A protein surface built around an exposed β-strand poses an awkward chemical problem. Its backbone offers hydrogen bonds only to a partner in the right alignment, while its side chains mix greasy patches with charges that are costly to take out of water. The target here, a bacterial KaiB domain protein, presents such a site to a nanobody.

Target sequence: MNDTSTDAGAKKVWNLRLYIAGDSPKSRAALANLEKMCERHLPGRYTIEVIDLVKRPELAKAHQILAIPTLIREVPEPIKRVIGDLSDESKALLNLDLDALELPGDS

Starting nanobody: EVQLVESGGGLVQPGGSLTLSCAASGFTNSIGIMAWYRQAPGKKRELVAYIVSDGDTDYMKSVKGRFTISRDNAKNSVYLQMNSLRAEDTAVYYCAANTRSRGNQYWGQGTLVTVSS

Folding the sequences together gives this model.
């Protein structure tokens, strides 16, 4: 069991944080797209923390969130950030530098 | 109703040990991932360790070798054995869990661990 700097296991759990602003269509779409993407590529191997900046507006500055929706992959390192509703899955995966796409048994 | 209840926090000297426990109830589906997070004052909450239902585990670098996560599926419980505690381990520790088909996490109330010399 190794740290996140190696991907030899390829089944690392992704710890994801999704920042939204209330129950808007854009916020709902972002979460739905994220869940769809994760179920296709990381079934059973991801967690999502949803942070609603209407409820916790101080976190926008504290966590340096400049646009909504914003997805941050906290684990594994390096930390990755994707802005938008994640409607383009291929672009989202590329921005997340998804190592699981490089080795089939390692996804 | 889903509930996660942490216990075991307290004041401990550097080099000491604590065991945190978290009991989960109200889940209608099997729990997929259980995890411990911690939040120190002025910092964002960070993942400390996780354990998947298949037994797979991982740890943040600063706790590897000192902390051990385990789960008891029959009791829907997760534990964090913390050894060789350091001042930087001082934080509120949160239990989190999800089901296999949803990544959205449920959270406990947190338990305070203070490591003070």
């Amino acid at each position: 069991m190794n740290d996140t700097s190696t991907d030899a296991g390829a089944k690392k759990v992704w710890n994801l944080r999704l920042y939204i602003a209330g129950d808007s269509p854009k916020s709902r779409a972002a979460l739905a797209n994220l869940e769809k993407m994760c179920e296709r590529h990381l079934p059973g191997r991801y967690t999502i923390e949803v942070i609603d900046l209407v409820k916790r507006p101080e976190l926008a500055k504290a966590h340096q969130i400049l646009a909504i929706p914003t997805l941050i992959r906290e684990v594994p390192e390096p930390i990755k950030r994707v802005i938008g509703d994640l409607s383009d899955e291929s672009k989202a995966l590329l921005n997340l530098d998804l190592d699981a796409l490089e080795l089939p048994g390692d996804s | 109703e889903v509930q996660l209840v942490e216990s075991g926090g307290g004041l401990v000297q550097p080099g000491g040990s604590l065991t945190l426990s978290c009991a989960a109830s109200g889940f209608t589906n099997s729990i997929g991932i259980m995890a411990w997070y911690r939040q120190a004052p002025g910092k964002k909450r960070e993942l400390v360790a996780y354990i998947v239902s298949d037994g797979d585990t991982d740890y943040m670098k600063s706790v590897k070798g000192r902390f051990t996560i385990s789960r008891d599926n029959a009791k829907n419980s997760v534990y964090l054995q913390m050894n060789s505690l350091r001042a930087e381990d001082t934080a509120v520790y949160y239990c989190a869990a999800n089901t296999r088909s949803r990544g959205n996490q449920y959270w406990g109330q947190g338990t305070l661990v203070t490591v003070s010399s």

Every structure and every effect on binding described here is computed, not measured. Residues are numbered sequentially along each chain, without an antibody numbering scheme.

At the start, the nanobody's CDR3 loop lies along target residues Y46 to I48, aspartates in CDR2 meet target K12 and R45, and CDR1 and the framework add further contacts. This is the first baseline. Each design is made from the current baseline and replaces it only if predicted to bind more tightly.

R100S, in CDR3, makes the modelled interaction much weaker. The binder's arginine only grazes target E39 and G44, yet with serine there is no reliable model of the complex. Such light contacts do not explain so large a loss.

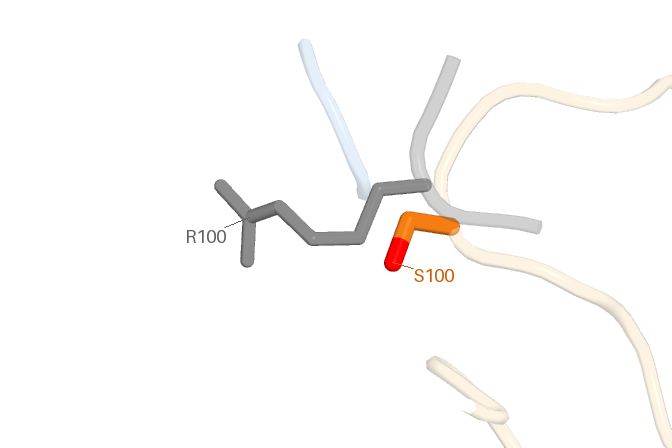
R100S, with no target residue near enough to draw; close-ups show the old side chain in gray, the new one in orange and target residues in blue. Throughout, dashed lines are the polar contacts of just the one model drawn; a bond that most other predictions lack is treated as absent in the text.

G103V+Q105V is predicted to bind far more weakly. In the baseline, both CDR3 residues form backbone-to-backbone hydrogen bonds with target I48, and Q105 also rests against target T47. The variant cannot be placed with confidence. Valine branches right beside the backbone and may disturb this pairing, though either substitution could be responsible.

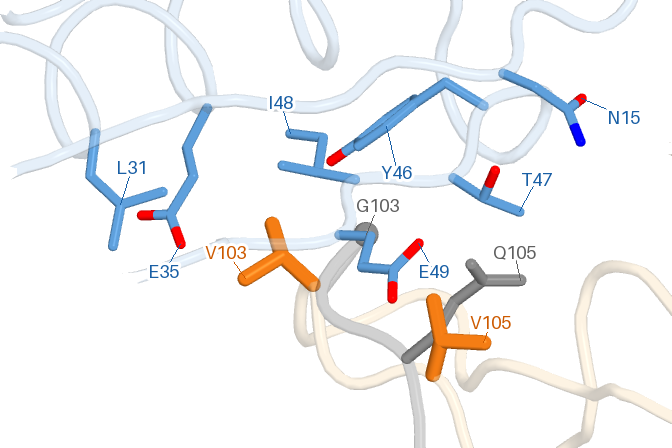
G103V+Q105V beside target Y46, T47, I48 and E49.

In CDR2, D54Q+D58Y has a strongly negative predicted effect. D54 forms a salt bridge with target R45, and D58 forms one with target K12. Neither replacement is charged, so lost attraction is a plausible cause, but the new binding geometry is too uncertain to check.

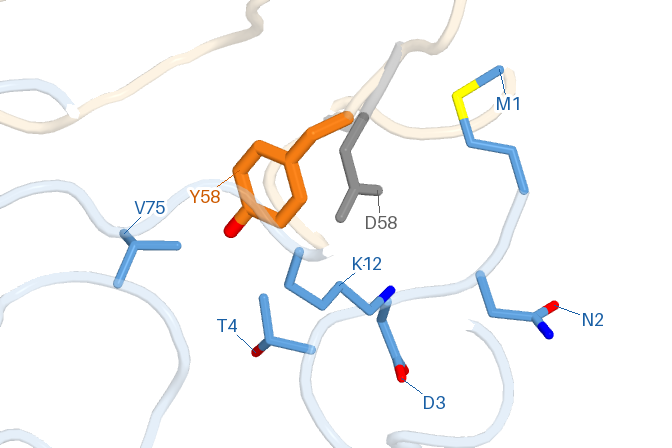
D58Y laid onto the baseline pose, near target K12, V75 and residues M1 to T4.

With D58P+G103E, the modelled interaction gets much weaker, and no dependable pose emerges. Proline cannot keep the salt bridge to target K12, and it restricts the binder's backbone. Glutamate adds bulk and charge where G103 pairs with target I48, near the acidic target E35. Either could be costly.

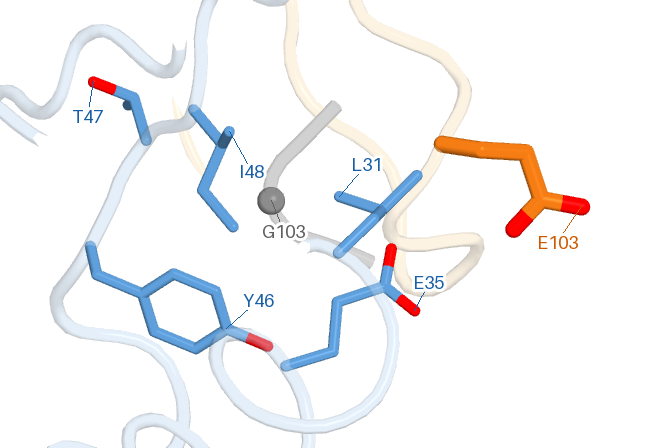
G103E laid onto the baseline pose, with target L31, E35, Y46 and I48.

I33Y is predicted to diminish binding sharply. This CDR1 isoleucine nestles among target V13, R45 and T47. Tyrosine's long, rigid ring probably does not fit the same space, although the variant gives no trustworthy structure to confirm that.

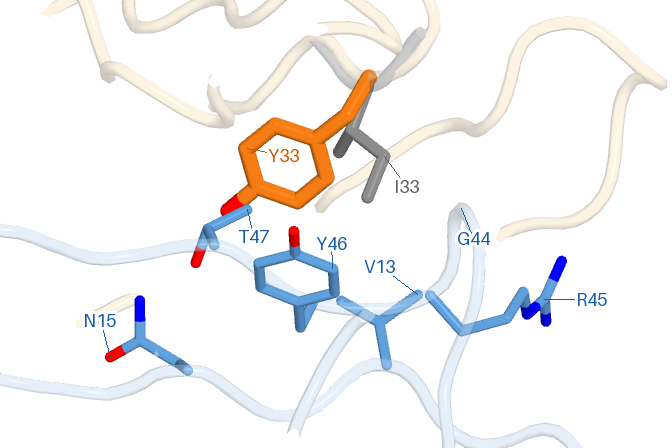
I33Y overlaid on the baseline pose, among target V13, R45 and T47.

Q105L makes the modelled interaction stronger. Glutamine touches target T47 and bonds to target I48 through its backbone. Leucine keeps that bond and spreads its packing across target T47, I48 and E49. A nonpolar side chain seems to suit the carbon-rich parts of this strand, even though two hydrogen bonds disappear elsewhere, from binder Y37 to target N15 and from binder Y50 to the backbone of target V13. Q105L joins the baseline.

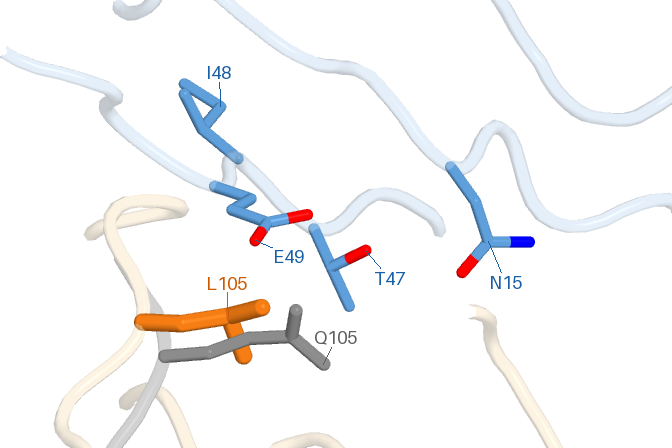
Q105L against target T47, I48 and E49.

The predicted effect of D56Y+G103Y+L105R is strongly negative. It removes the charge that pairs D56 with target R45 and swaps the leucine lying on the target strand for a charged residue. It also puts a ring on G103, whose backbone bonds to target E35 and I48 in this baseline. With three changes and no credible pose, the blame cannot be divided.

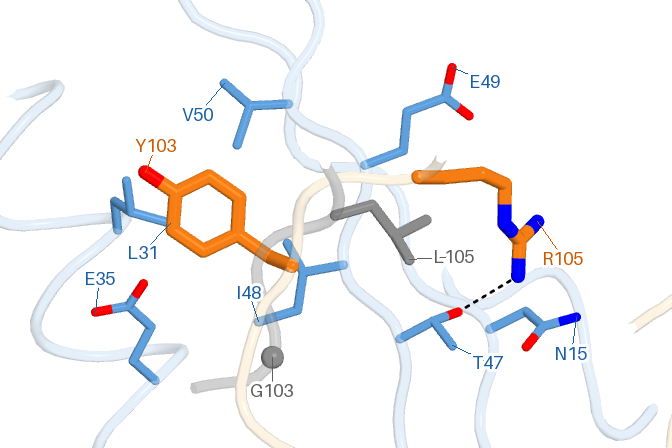
G103Y+L105R with target L31, E35 and T47 to V50.

N98R+R102S+G103S is predicted to bind much more weakly. All three CDR3 residues make polar contacts in the baseline: N98 with the backbone of target Y46, R102 with target E35 through a salt bridge, and G103 with target E35 and I48. The variant's placement is unresolved, but shifting the arginine along the loop may dismantle this network despite preserving the net charge.

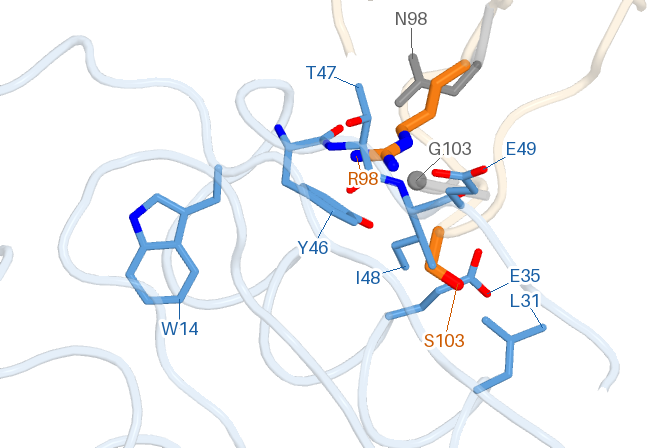
N98R+G103S laid onto the baseline pose, near target E35, Y46 and I48.

Y50H+S101H+N104L is predicted to boost binding. Binder H50 leans on target V13 as the tyrosine does, and H101, like the serine, only brushes target E39. The clearest change is at binder position 104, where a backbone hydrogen bond to target E35 gives way to leucine packing against target V50. That hydrophobic contact is a likely contributor, though it is not tested alone. All three substitutions are carried forward.

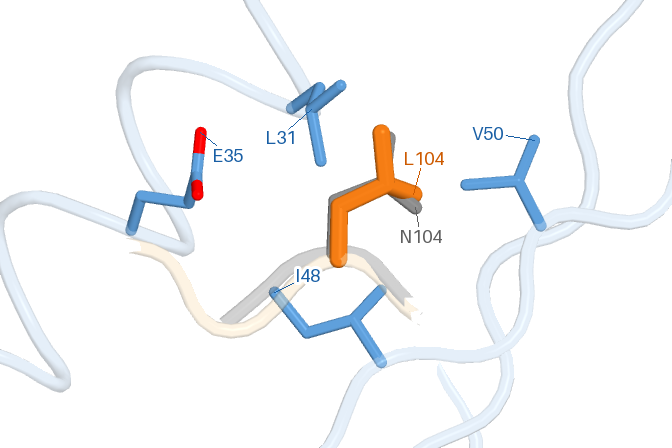
N104L near target L31, E35, I48 and V50.

The modelled interaction gets weaker with H50M+R102K. Methionine still touches target V13, and lysine keeps the salt bridge to target E35. Elsewhere, binder G103 gains a backbone hydrogen bond to target Y46, while binder L47 loses contact with target N15. These modest exchanges offer no clear explanation.

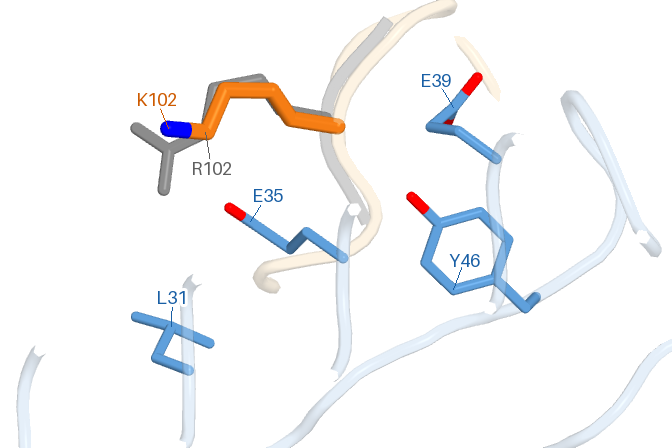
R102K with target L31, E35, E39 and Y46.

R100S+L104V is predicted to bind more tightly. Leucine at binder position 104 reaches only target V50, whereas the shorter valine settles against target L31, I48 and V50, suggesting a better fit between helix and strand. S100 gives up the arginine's faint contact with target E39. Since R100S alone is strongly unfavorable in the starting nanobody, either its effect depends on its surroundings or the valine outweighs it. Both substitutions enter the baseline.

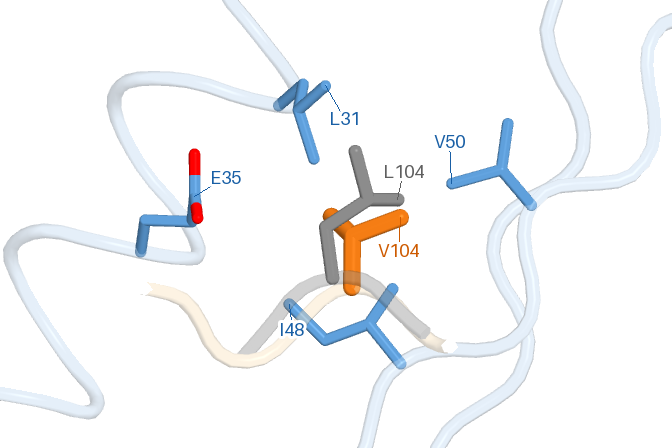
L104V among target L31, E35, I48 and V50.

One position along, L105V has a large negative effect on predicted binding. The backbone bond to target I48 survives, but packing shrinks from target T47, I48 and E49 to T47 alone. Valine apparently lacks the reach needed here. Neighboring binder positions can thus prefer different hydrophobic shapes.

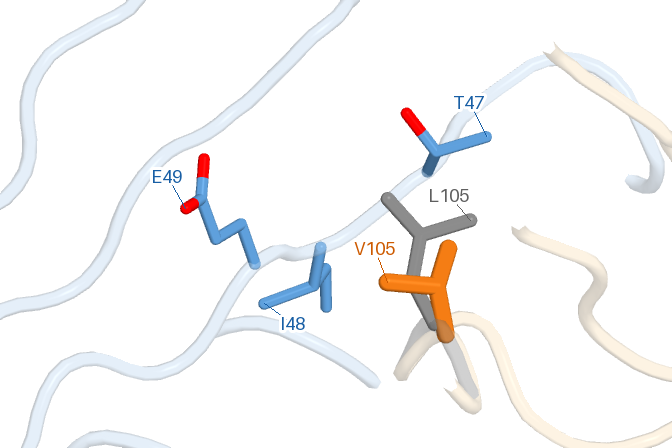
L105V beside target T47, I48 and E49.

I33L+G103V makes the modelled interaction far weaker and leaves the binding mode uncertain. In the baseline, I33 fits against target V13, R45, Y46 and T47, while G103 pairs with target I48. Leucine keeps isoleucine's size but moves its branch, and valine adds bulk where there is none, so either may spoil a close fit.

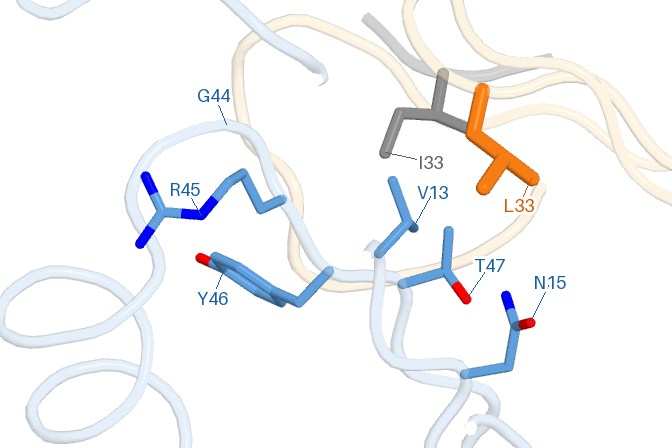
I33L with target V13, R45, Y46 and T47.

I33Y+V52I is predicted to diminish binding greatly. Binder V52 skims target V13, G44 and R45, at the edge of the patch that I33 occupies, and enlarging both residues yields no convincing complex. Crowding would fit the earlier result for I33Y alone, but the effect of V52I remains unknown.

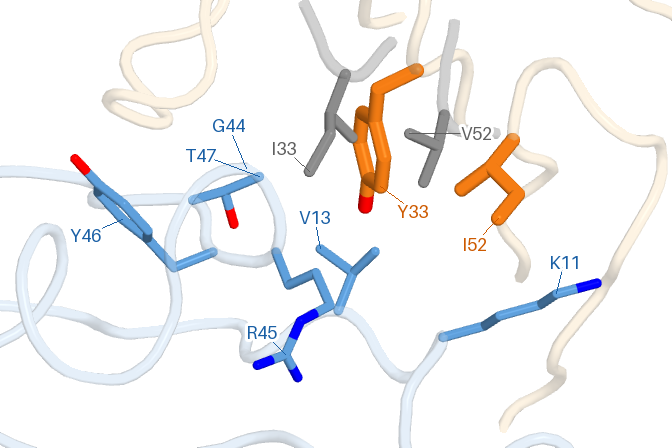
I33Y+V52I near target V13, G44, R45 and T47.

For V52K+G103W, the predicted effect is strongly negative. Lysine brings a positive charge to a position that lightly touches target R45, and tryptophan puts the largest side chain where the binder's backbone meets target I48. Repulsion and crowding are both reasonable guesses, with no reliable structure to distinguish them.

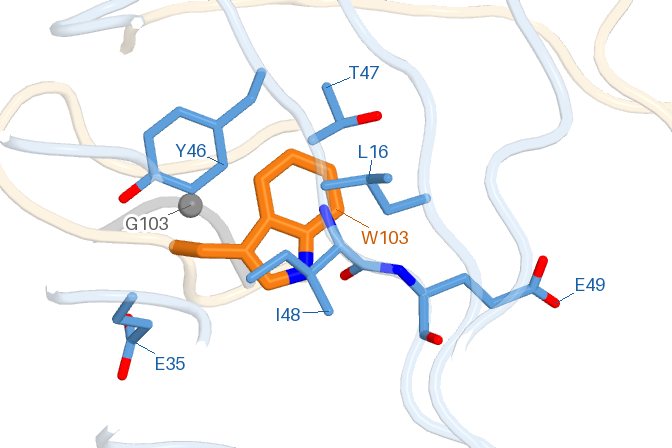
G103W overlaid on the baseline pose, with target E35, Y46, T47 and I48.

H50Y+G103R+V104L is predicted to bind much more weakly. Some contacts look attractive: binder Y50 regains its hydrogen bond to the backbone of target V13, and R103 keeps the bond to target I48 while adding a salt bridge with target E39 and packing against target Y46. However, binder L104 lacks valine's contact with target I48, and L105 loses target E49. The added contacts apparently cannot make up for a looser fit along the strand.

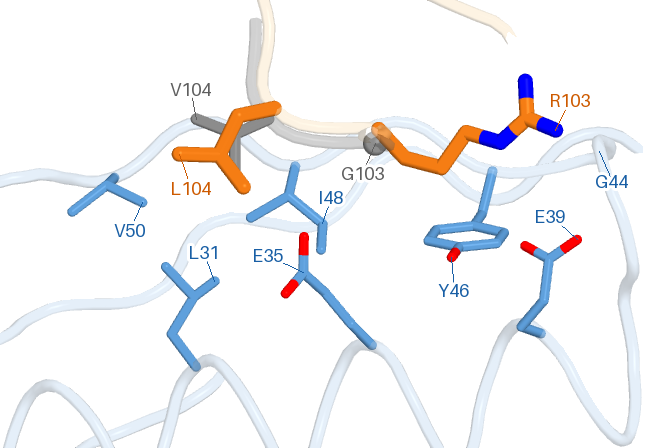
G103R+V104L among target L31, E39, Y46, I48 and V50.

With V52Q+G103I+L105H, the modelled interaction becomes far weaker. Both binder residues that pair with target I48 change at once, one gaining a branched side chain and the other trading leucine for a more polar ring. Glutamine also lengthens the side chain near target V13, G44 and R45. The pose is uncertain, so disrupted strand pairing is only an inference.

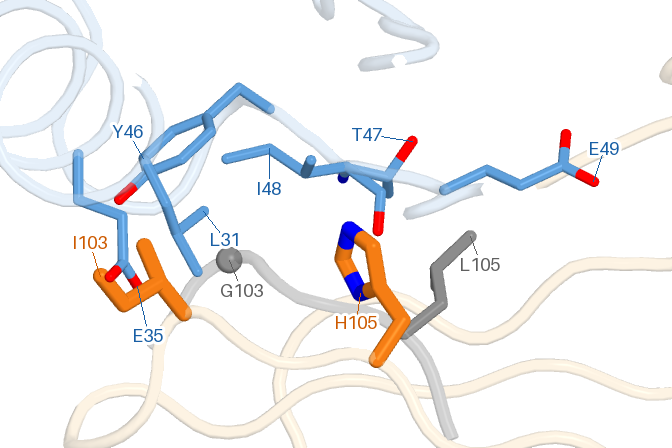
G103I+L105H laid onto the baseline pose, along target Y46 to E49.

D56S+D58G leaves predicted binding essentially unchanged, and the baseline stays. Serine reduces the D56 salt bridge with target R45 to a glancing contact, while binder position 58 has no lasting target contact as either aspartate or glycine. The bridge may be dispensable because binder D54 can also pair with that arginine.

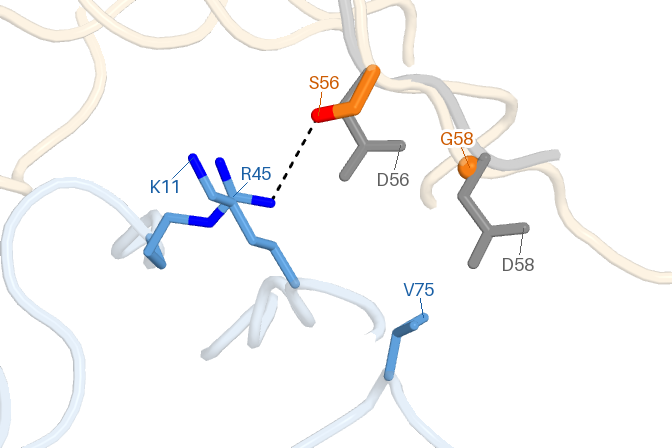
D56S+D58G with target K11, R45 and V75.

N98Q is predicted to diminish binding. Glutamine keeps the asparagine's hydrogen bond to the backbone of target Y46. Elsewhere, binder K61 gains a salt bridge with target E77, and binder R102 gains packing against target E35. The contacts do not account for the loss, although the longer, more flexible side chain may pay more to make the same bond.

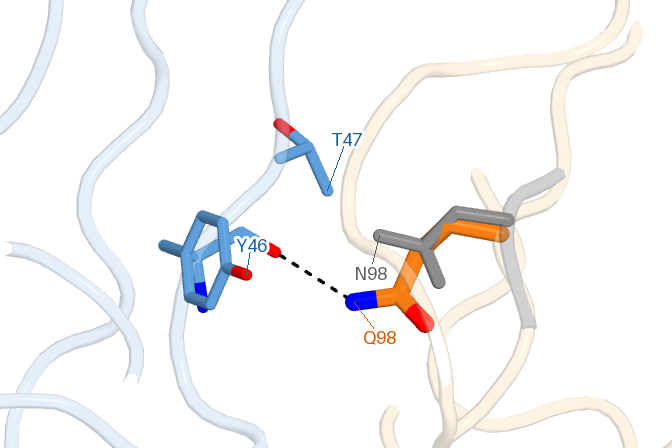
N98Q beside target Y46 and T47.

The best design overall is the baseline reached with R100S+L104V. Relative to the start it carries Y50H+R100S+S101H+N104V+Q105L, and it is predicted to bind far more tightly, with a confidently modelled interface.

Final nanobody: EVQLVESGGGLVQPGGSLTLSCAASGFTNSIGIMAWYRQAPGKKRELVAHIVSDGDTDYMKSVKGRFTISRDNAKNSVYLQMNSLRAEDTAVYYCAANTSHRGVLYWGQGTLVTVSS

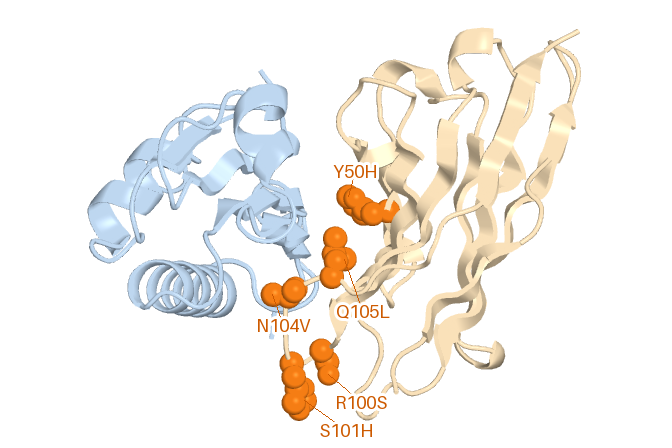
The whole final complex, with the target in pale blue, the binder in pale orange and side chains that differ from the start as orange spheres.

For this target, the predictions favor a CDR3 that pairs its backbone with target I48 through positions 103 and 105 and surrounds those bonds with well-fitted hydrophobic side chains. Compact valine at binder position 104 reaches target L31, I48 and V50, while position 105 prefers the longer leucine, covering target T47 to E49. Glycine is the safest choice at 103: every design that replaces it fares much worse, although each also carries other substitutions.

Around that core, the predictions favor keeping binder I33 against target V13 and R45 to T47, and the short amide of N98 at the backbone of target Y46. Binder D54 and R102 supply complementary charges for target R45 and E35, though neither is tested alone, while D56 and D58 appear dispensable in the final design. The changes to avoid are tyrosine at binder position 33, valine at 105, a longer amide at 98, and extra polar contacts that come at the expense of close packing along the target strand.